Researcher: What surface of the target does the binder cover?

Modeller: The target is an ABM domain-containing protein from Burkholderiales. The binder lies across a helical stretch and the adjoining loops and strands, where nonpolar side chains mix with polar groups and exposed backbone. The structures and binding effects we discuss all come from computation rather than measurement.

Researcher: The target sequence is MRVRSLLSLRVHPGQREAAAQAFARRRVLEECAEAIPGFLGGELMLSQDDPDLMYVSALWDGEASYRQWLASPVRAAQGPHLAIFLAQAPSSTLLEMAHSCNAPP

The starting binder, our first parent, is MKKEKLKEKFFYLKKKIEKLYKERGKINITLSSYLNYMEYEVEESLNYEYVKELFYKLYKLYKEAKK

Folding the sequences together gives this model.
């Protein structure tokens, strides 16, 4: 059963653009894709309502693949490089896919 | 229960470190940011060797703060 992780990141005022650039340059999502076969894709998203909030969404083929990522030394190696931006401890949740609908092209 | 106890222990040490560094005029955005990261990671990581490493670093910060 596919699951989605959603990570909420509050960054220091004025630093969101730099944080997003650092995230991309560190290849956080790309390294995850390389390390974890069950990673199906992800996005870094910026809140339109709060200039200091951003989110990381990732889709997994199951909870086991997400847990594999949480155990991965690749993930452990990335974290310190992004820590400087964190105005508070991040929060995360794991979500079961209950329903979905894509708009037709 | 284990995760809640670990989280409480980390939070306790974090607060003591922040207090000690603040009293010495040494608290800064870099230290605060790193402690926020460690708080998240200690709870979320399933890499238990890494979690042990983070607690060791936290303990070192605490010892330095007490000097």
């Amino acid at each position: 059963m596919r699951v989605r992780s959603l990570l909420s990141l509050r960054v220091h005022p004025g630093q969101r653009e730099a944080a997003a650039q650092a995230f991309a340059r560190r290849r956080v999502l790309e390294e995850c894709a390389e390390a974890i076969p069950g990673f199906l894709g992800g996005e870094l998203m910026l809140s339109q309502d709060d200039p200091d909030l951003m989110y990381v969404s990732a889709l997994w083929d199951g909870e086991a693949s997400y847990r594999q990522w949480l155990a991965s030394p690749v993930r452990a190696a990335q974290g310190p490089h992004l820590a400087i931006f964190l105005a508070q401890a991040p929060s995360s949740t794991l979500l079961e896919m209950a329903h979905s609908c894509n708009a037709p092209p | 229960m284990k995760k809640e106890k670990l989280k409480e222990k980390f939070f306790y040490l974090k607060k003591k470190i922040e207090k000690l560094y603040k009293e010495r005029g040494k608290i800064n955005i870099t230290l605060s940011s790193y402690l926020n990261y460690m708080e998240y990671e200690v709870e979320e990581s399933l890499n238990y060797e890494y979690v042990k490493e983070l607690f060791y670093k936290l303990y070192k910060l605490y010892k330095e703060a007490k000097k």

What does leucine 46 to valine do, in the loop after the binder's second helix?

Modeller: That mutant is predicted to bind far more weakly. The parent's Leu46 rests against target Arg67, Leu70 and Ala71, and its backbone hydrogen-bonds to that of Leu70. With valine, the complex cannot be placed reliably. A shorter side chain that branches next to the backbone may fit this patch poorly.

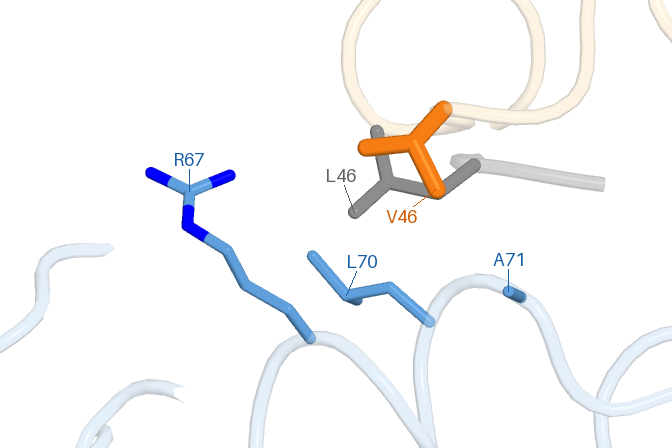
Leucine 46 to valine beside target Arg67, Leu70 and Ala71, with the old side chain gray, the new one orange and the target's residues blue. These views use one predicted model apiece and draw its polar contacts as dashes; the text follows the consensus of the predictions, so the two can differ.

Researcher: What about serine 33 to aspartate, asparagine 36 to leucine and glutamate 39 to arginine, all in the second helix?

Modeller: Together they are predicted to weaken binding. Ser33 hydrogen-bonds to target His12 and the Ile84 backbone, and Asn36 to the backbone of Leu86 and Ala87. Their replacements still touch the target but make none of these bonds, while Arg39 keeps the contact with Ala89. Binder Ile29, Thr30 and Tyr37 also lose contacts. The missing hydrogen bonds are a plausible cause, though no single substitution can be blamed.

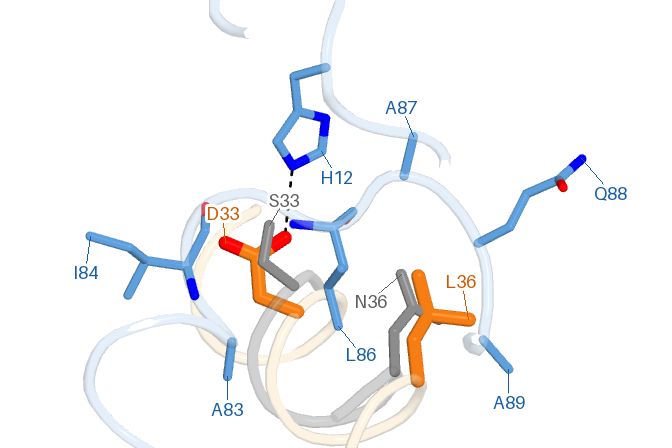
Asparagine 36 to leucine and serine 33 to aspartate, with target His12, Ile84, Leu86 and Ala87.

Researcher: And serine 33 to alanine, glutamate 44 to leucine and leucine 46 to asparagine?

Modeller: Predicted binding is much weaker, with no dependable arrangement of the complex. Alanine lacks the hydroxyl of Ser33, leucine cannot reproduce the hydrogen bond from Glu44 to target Ser92, and asparagine puts a polar group where Leu46 makes nonpolar contact. Any of these could contribute.

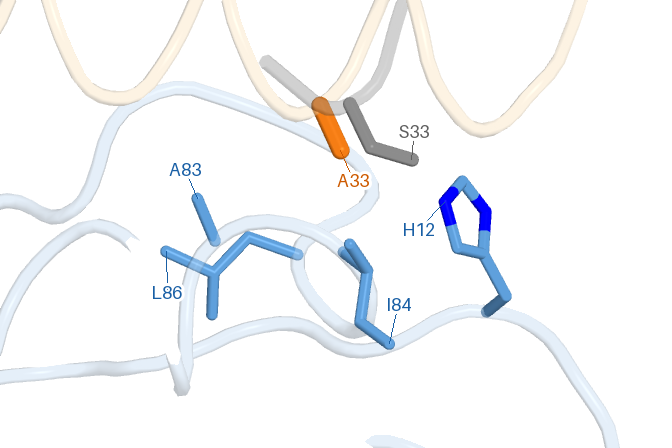
Serine 33 to alanine, with target His12, Ala83, Ile84 and Leu86.

Researcher: Take tyrosine 34 to histidine and tyrosine 37 to phenylalanine in the second helix, with tyrosine 50 to arginine in the third.

Modeller: This mutant is predicted to bind far more weakly. In the parent, Tyr34 only grazes target Ala83, Tyr37 lies over Gly79, Pro80 and Ala83, and Tyr50 meets Ala76. Such small target residues can let rings approach closely. The mutant's binding position is too uncertain to show which change matters.

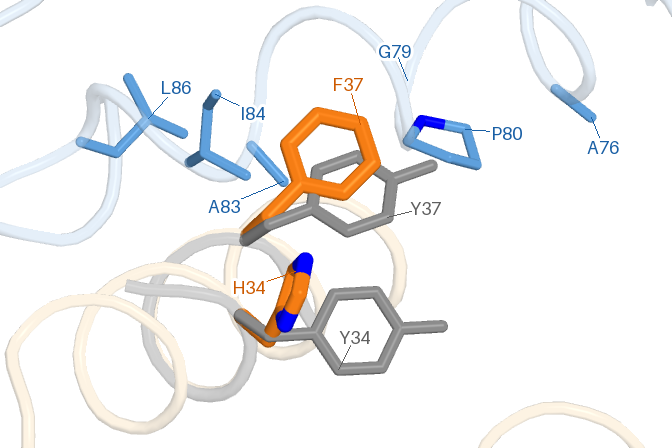
Tyrosine 37 to phenylalanine and tyrosine 34 to histidine, with target Gly79, Pro80 and Ala83.

Researcher: How does glutamate 41 to phenylalanine fare, in the second helix?

Modeller: It is predicted to bind much more weakly. Glu41 forms a salt bridge with target Arg75, and without it no trustworthy complex emerges. A bulky, uncharged ring probably leaves the arginine without a suitable partner.

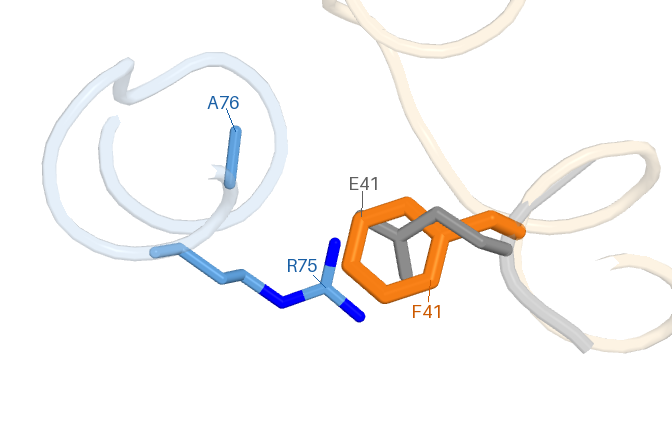
Glutamate 41 to phenylalanine, with target Arg75 and Ala76.

Researcher: What about isoleucine 29 to leucine, early in that helix?

Modeller: Predicted binding is about the same. Either side chain leans on target His12, so this contact seems to accept both shapes. The parent keeps isoleucine.

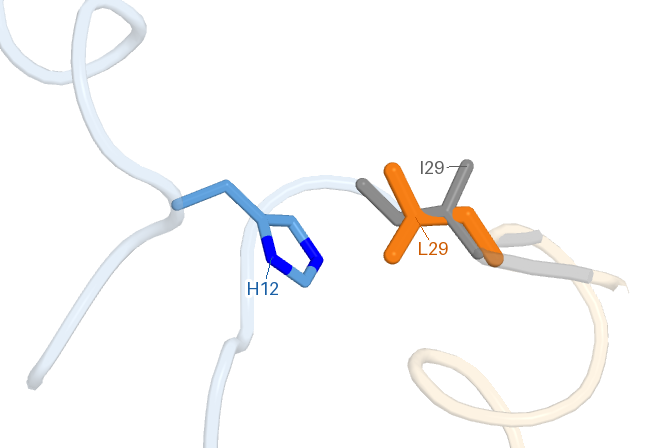
Isoleucine 29 to leucine beside target His12.

Researcher: And asparagine 47 to valine, in the loop before the third helix?

Modeller: The prediction is for far weaker binding. Both residues touch target Ala71, so the contacts do not explain it. Asparagine adopts backbone conformations that valine resists, and the loop may need one.

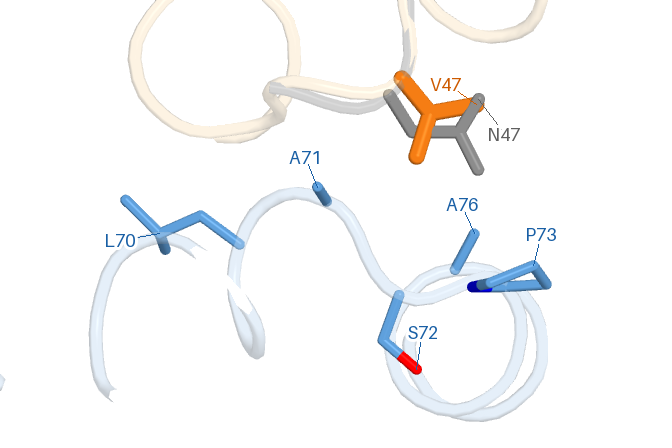
Asparagine 47 to valine, with target Leu70, Ala71 and Ser72.

Researcher: What happens with lysine 52 to glutamate, in the third helix?

Modeller: This mutant is predicted to bind more tightly and becomes the parent. Neither residue has a lasting contact with the target. Elsewhere, binder Tyr34 settles against target Ala83, while Tyr37 loses Pro80. The charge reversal may act indirectly, but the contacts offer no clear reason.

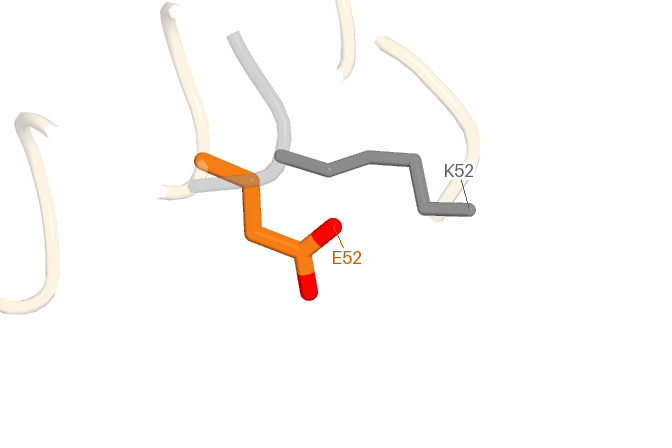
Lysine 52 to glutamate, with no target residue close enough to draw.

Researcher: Then tyrosine 48 to glycine, at the start of that helix?

Modeller: It is predicted to bind more weakly than the new parent. Position 48 has no steady hold on the target with either residue. Binder Tyr34 loses target Ala83, although Tyr37 regains Pro80 and Asn47 gains a hydrogen bond to the Ala71 backbone. Those mixed shifts leave the cause unclear, and Tyr48 stays.

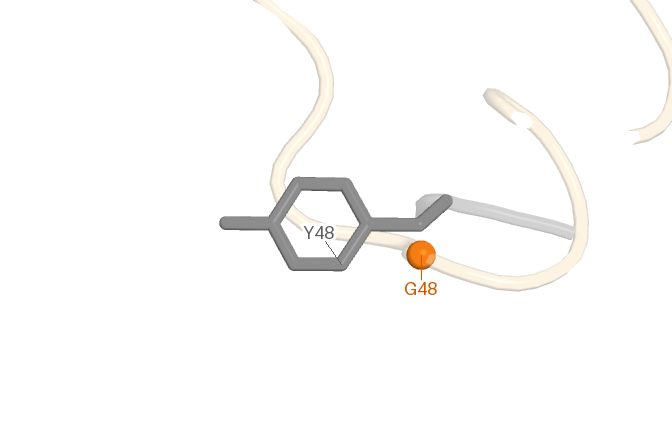
Tyrosine 48 to glycine, with no target residue near enough to show.

Researcher: How about leucine 46 to isoleucine?

Modeller: Weaker binding is predicted. Ile46 keeps the contacts with target Arg67, Leu70 and Ala71 and the backbone hydrogen bond, and binder Tyr50 even gains Pro80. Lost contacts therefore cannot explain it. Like valine, isoleucine branches next to the backbone, which may suit this loop less well than leucine's shape.

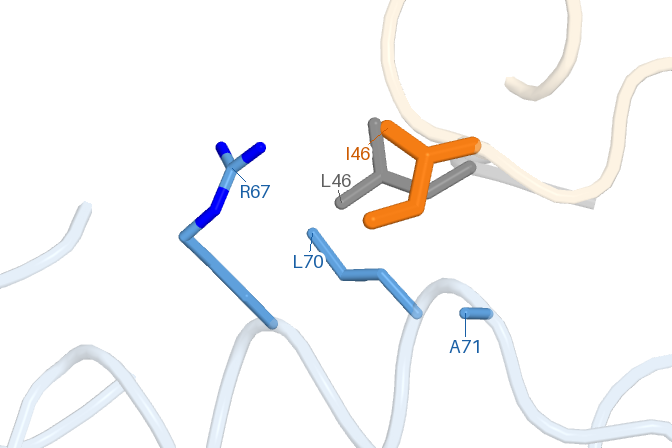
Leucine 46 to isoleucine, with target Arg67, Leu70 and Ala71.

Researcher: Suppose we combine tyrosine 21 to lysine, in the first helix, with tyrosine 48 to glycine and tyrosine 50 to histidine.

Modeller: The combination is predicted to bind more tightly, and all three substitutions pass into the parent. Positions 21 and 48 make no regular target contact before or after. His50 still touches target Ala76 but lacks the hydrogen bond that Tyr50 makes to its backbone in the outgoing parent. Meanwhile, binder Tyr34 gains a hydrogen bond to the Pro80 backbone, Tyr37 meets Pro80 and Tyr40 meets Ser92, suggesting that the second helix seats better. Gly48 alone is unfavorable, so the gain presumably involves one or both of its companions.

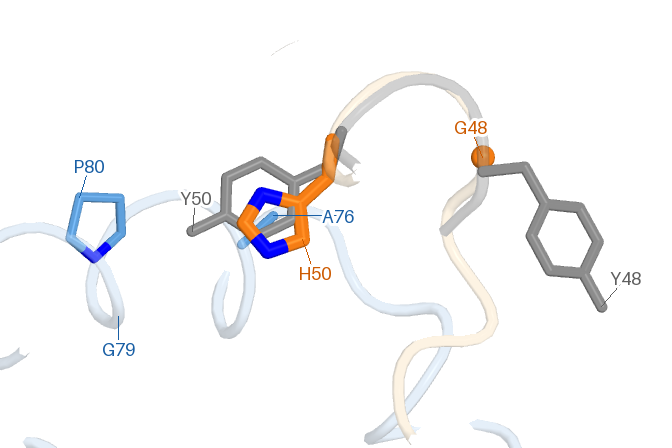
Tyrosine 50 to histidine and tyrosine 48 to glycine, with target Ala76, Gly79 and Pro80.

Researcher: What does tyrosine 40 to phenylalanine do, in the second helix?

Modeller: It leaves predicted binding essentially unchanged. Both rings sit against target Leu7, Pro90 and Ser92, and phenylalanine adds Ser91. Tyr40 hydrogen-bonds to Arg75 in the starting design but not in this parent, so its hydroxyl appears dispensable here. Tyrosine is retained.

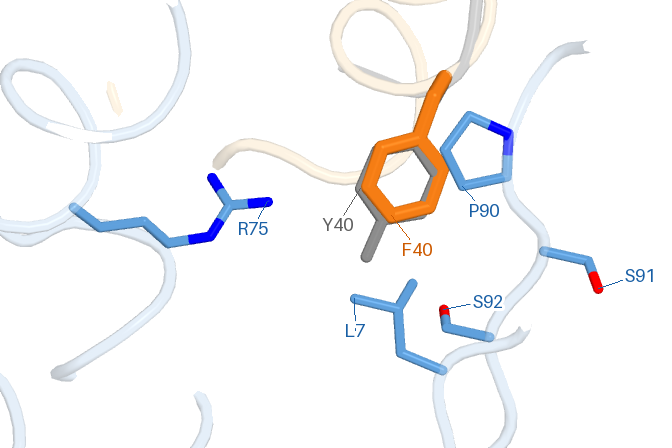
Tyrosine 40 to phenylalanine, with target Leu7, Pro90, Ser91 and Ser92.

Researcher: And that substitution together with leucine 20 to isoleucine and asparagine 28 to proline?

Modeller: This mutant is predicted to bind about as tightly as the parent. Position 20 in the first helix and position 28 in the following loop do not consistently reach the target, and Phe40 makes the same contacts as it does alone. None is adopted.

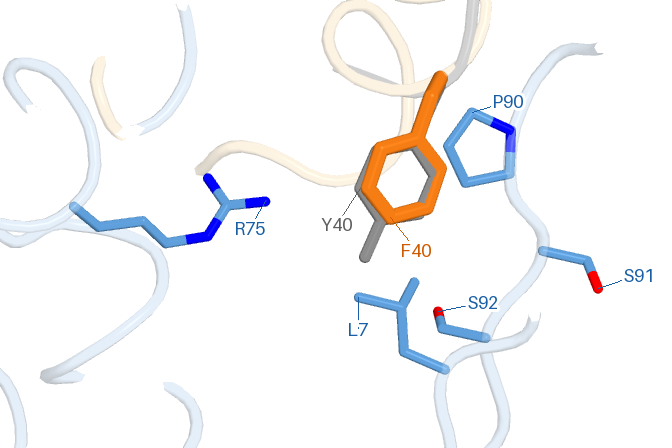
Tyrosine 40 to phenylalanine in the triple mutant, with target Leu7, Pro90 and Ser92.

Researcher: What about lysine 2 to serine, at the binder's amino terminus?

Modeller: No real change in binding is predicted. Neither side chain engages the target, which probably explains why losing the charge matters little. Lysine stays.

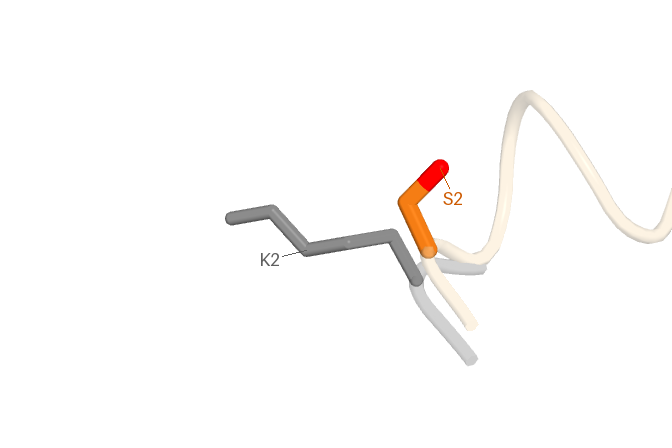
Lysine 2 to serine, with no target residue within drawing range.

Researcher: And threonine 30 to glutamate, in the second helix?

Modeller: Predicted binding holds level. Glutamate touches target Ile84 just as threonine does, perhaps through the nonpolar part of its side chain. The parent keeps Thr30.

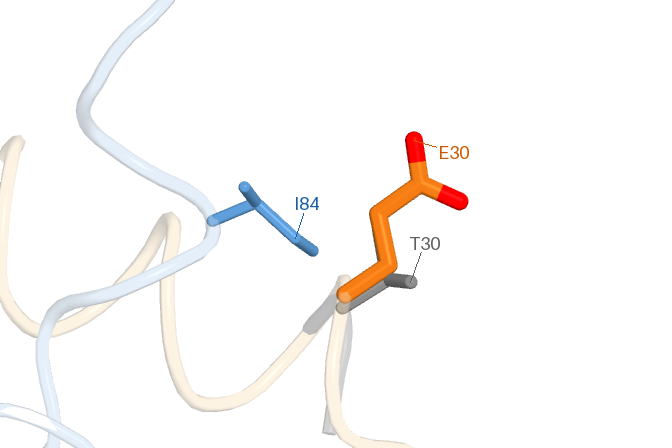
Threonine 30 to glutamate beside target Ile84.

Researcher: What of glutamate 39 to glutamine, tyrosine 40 to phenylalanine and glutamate 44 to alanine, along the same helix?

Modeller: That mutant is predicted to bind more weakly. Gln39 still meets target Ala89, and Phe40 behaves as it does alone. The parent's Glu44, however, hydrogen-bonds to target Tyr66 and Ser92 and lies against Leu70, whereas alanine merely brushes Leu70 and Arg75. That loss is the likeliest cause, although Ala44 is not isolated from Gln39.

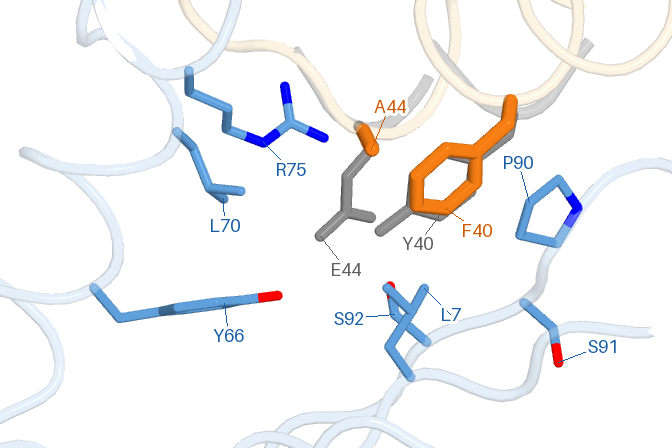
Tyrosine 40 to phenylalanine and glutamate 44 to alanine, with target Leu7, Tyr66, Leu70 and Ser92.

Researcher: How does lysine 67 to glutamine fare, at the binder's carboxyl terminus?

Modeller: It is predicted to bind much like the parent, which is kept. Neither residue makes a persistent target contact, so there is little to gain or lose.

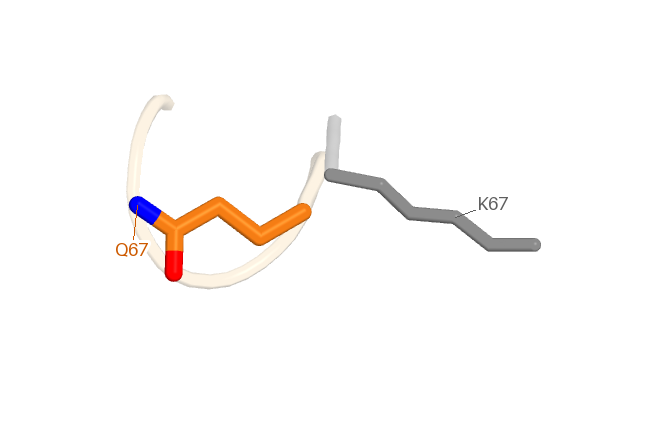
Lysine 67 to glutamine, with no target residue close enough to appear.

Researcher: And asparagine 28 to proline by itself?

Modeller: Again, predicted binding is about the same. This loop position has no stable target contact either way. Binder Glu44 loses its hydrogen bond to target Tyr66 but keeps the one to Ser92, suggesting that the Tyr66 bond is not essential. Asn28 stays.

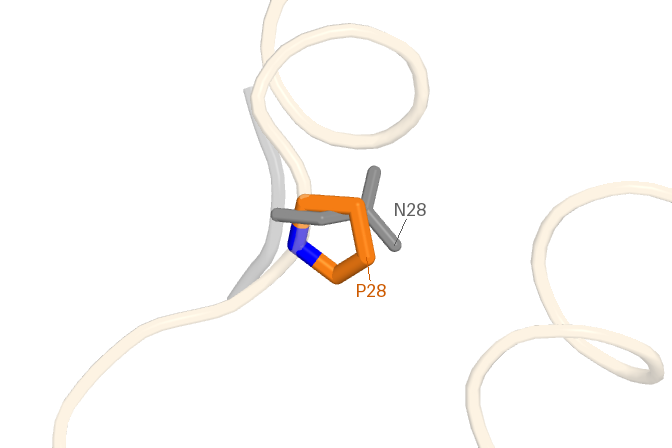
Asparagine 28 to proline, with no target residue near enough to draw.

Researcher: Which design is best overall?

Modeller: The one carrying tyrosine 21 to lysine, tyrosine 48 to glycine, tyrosine 50 to histidine and lysine 52 to glutamate. It is predicted to bind more tightly than the starting design, with a confidently modelled interface.

Its sequence is MKKEKLKEKFFYLKKKIEKLKKERGKINITLSSYLNYMEYEVEESLNGEHVEELFYKLYKLYKEAKK

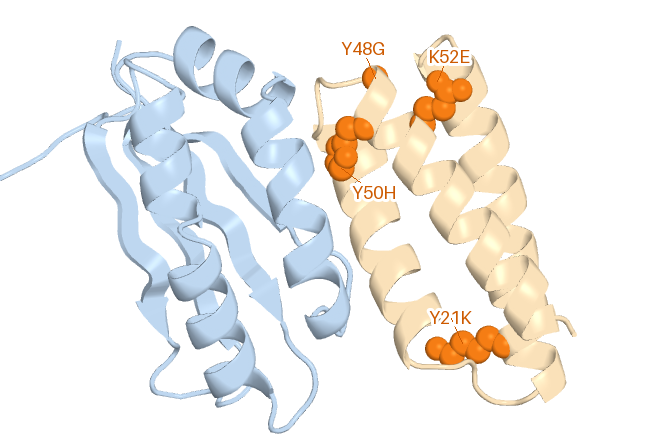
The whole final complex, with the target pale blue, the binder pale orange and side chains that differ from the start as orange spheres.

Researcher: So what does this target want from a binder?

Modeller: The predictions favor an interface carried by the second helix and the following loop. The clearest preferences are binder Glu41 opposite target Arg75, Leu46 against Arg67, Leu70 and Ala71, and Asn47 beside Ala71.

They also favor keeping the hydrogen-bonding side chains, though that evidence comes from combined substitutions: binder Ser33 for target His12 and Ile84, Asn36 for the Leu86 and Ala87 backbone, and Glu44 for Ser92. Binder Tyr34 and Tyr37 cover the surface around target Pro80 and Ala83, and either tyrosine or phenylalanine at 40 suits Leu7 and Pro90. Positions 29 and 30 and the termini tolerate the changes tried.

Glu52 is favored despite making no steady contact, as are Lys21, Gly48 and His50 as a set. The predictions argue against Gly48 alone, valine or isoleucine at 46, valine at 47, and trading the salt bridge or the hydrogen bonds of the second helix for nonpolar side chains.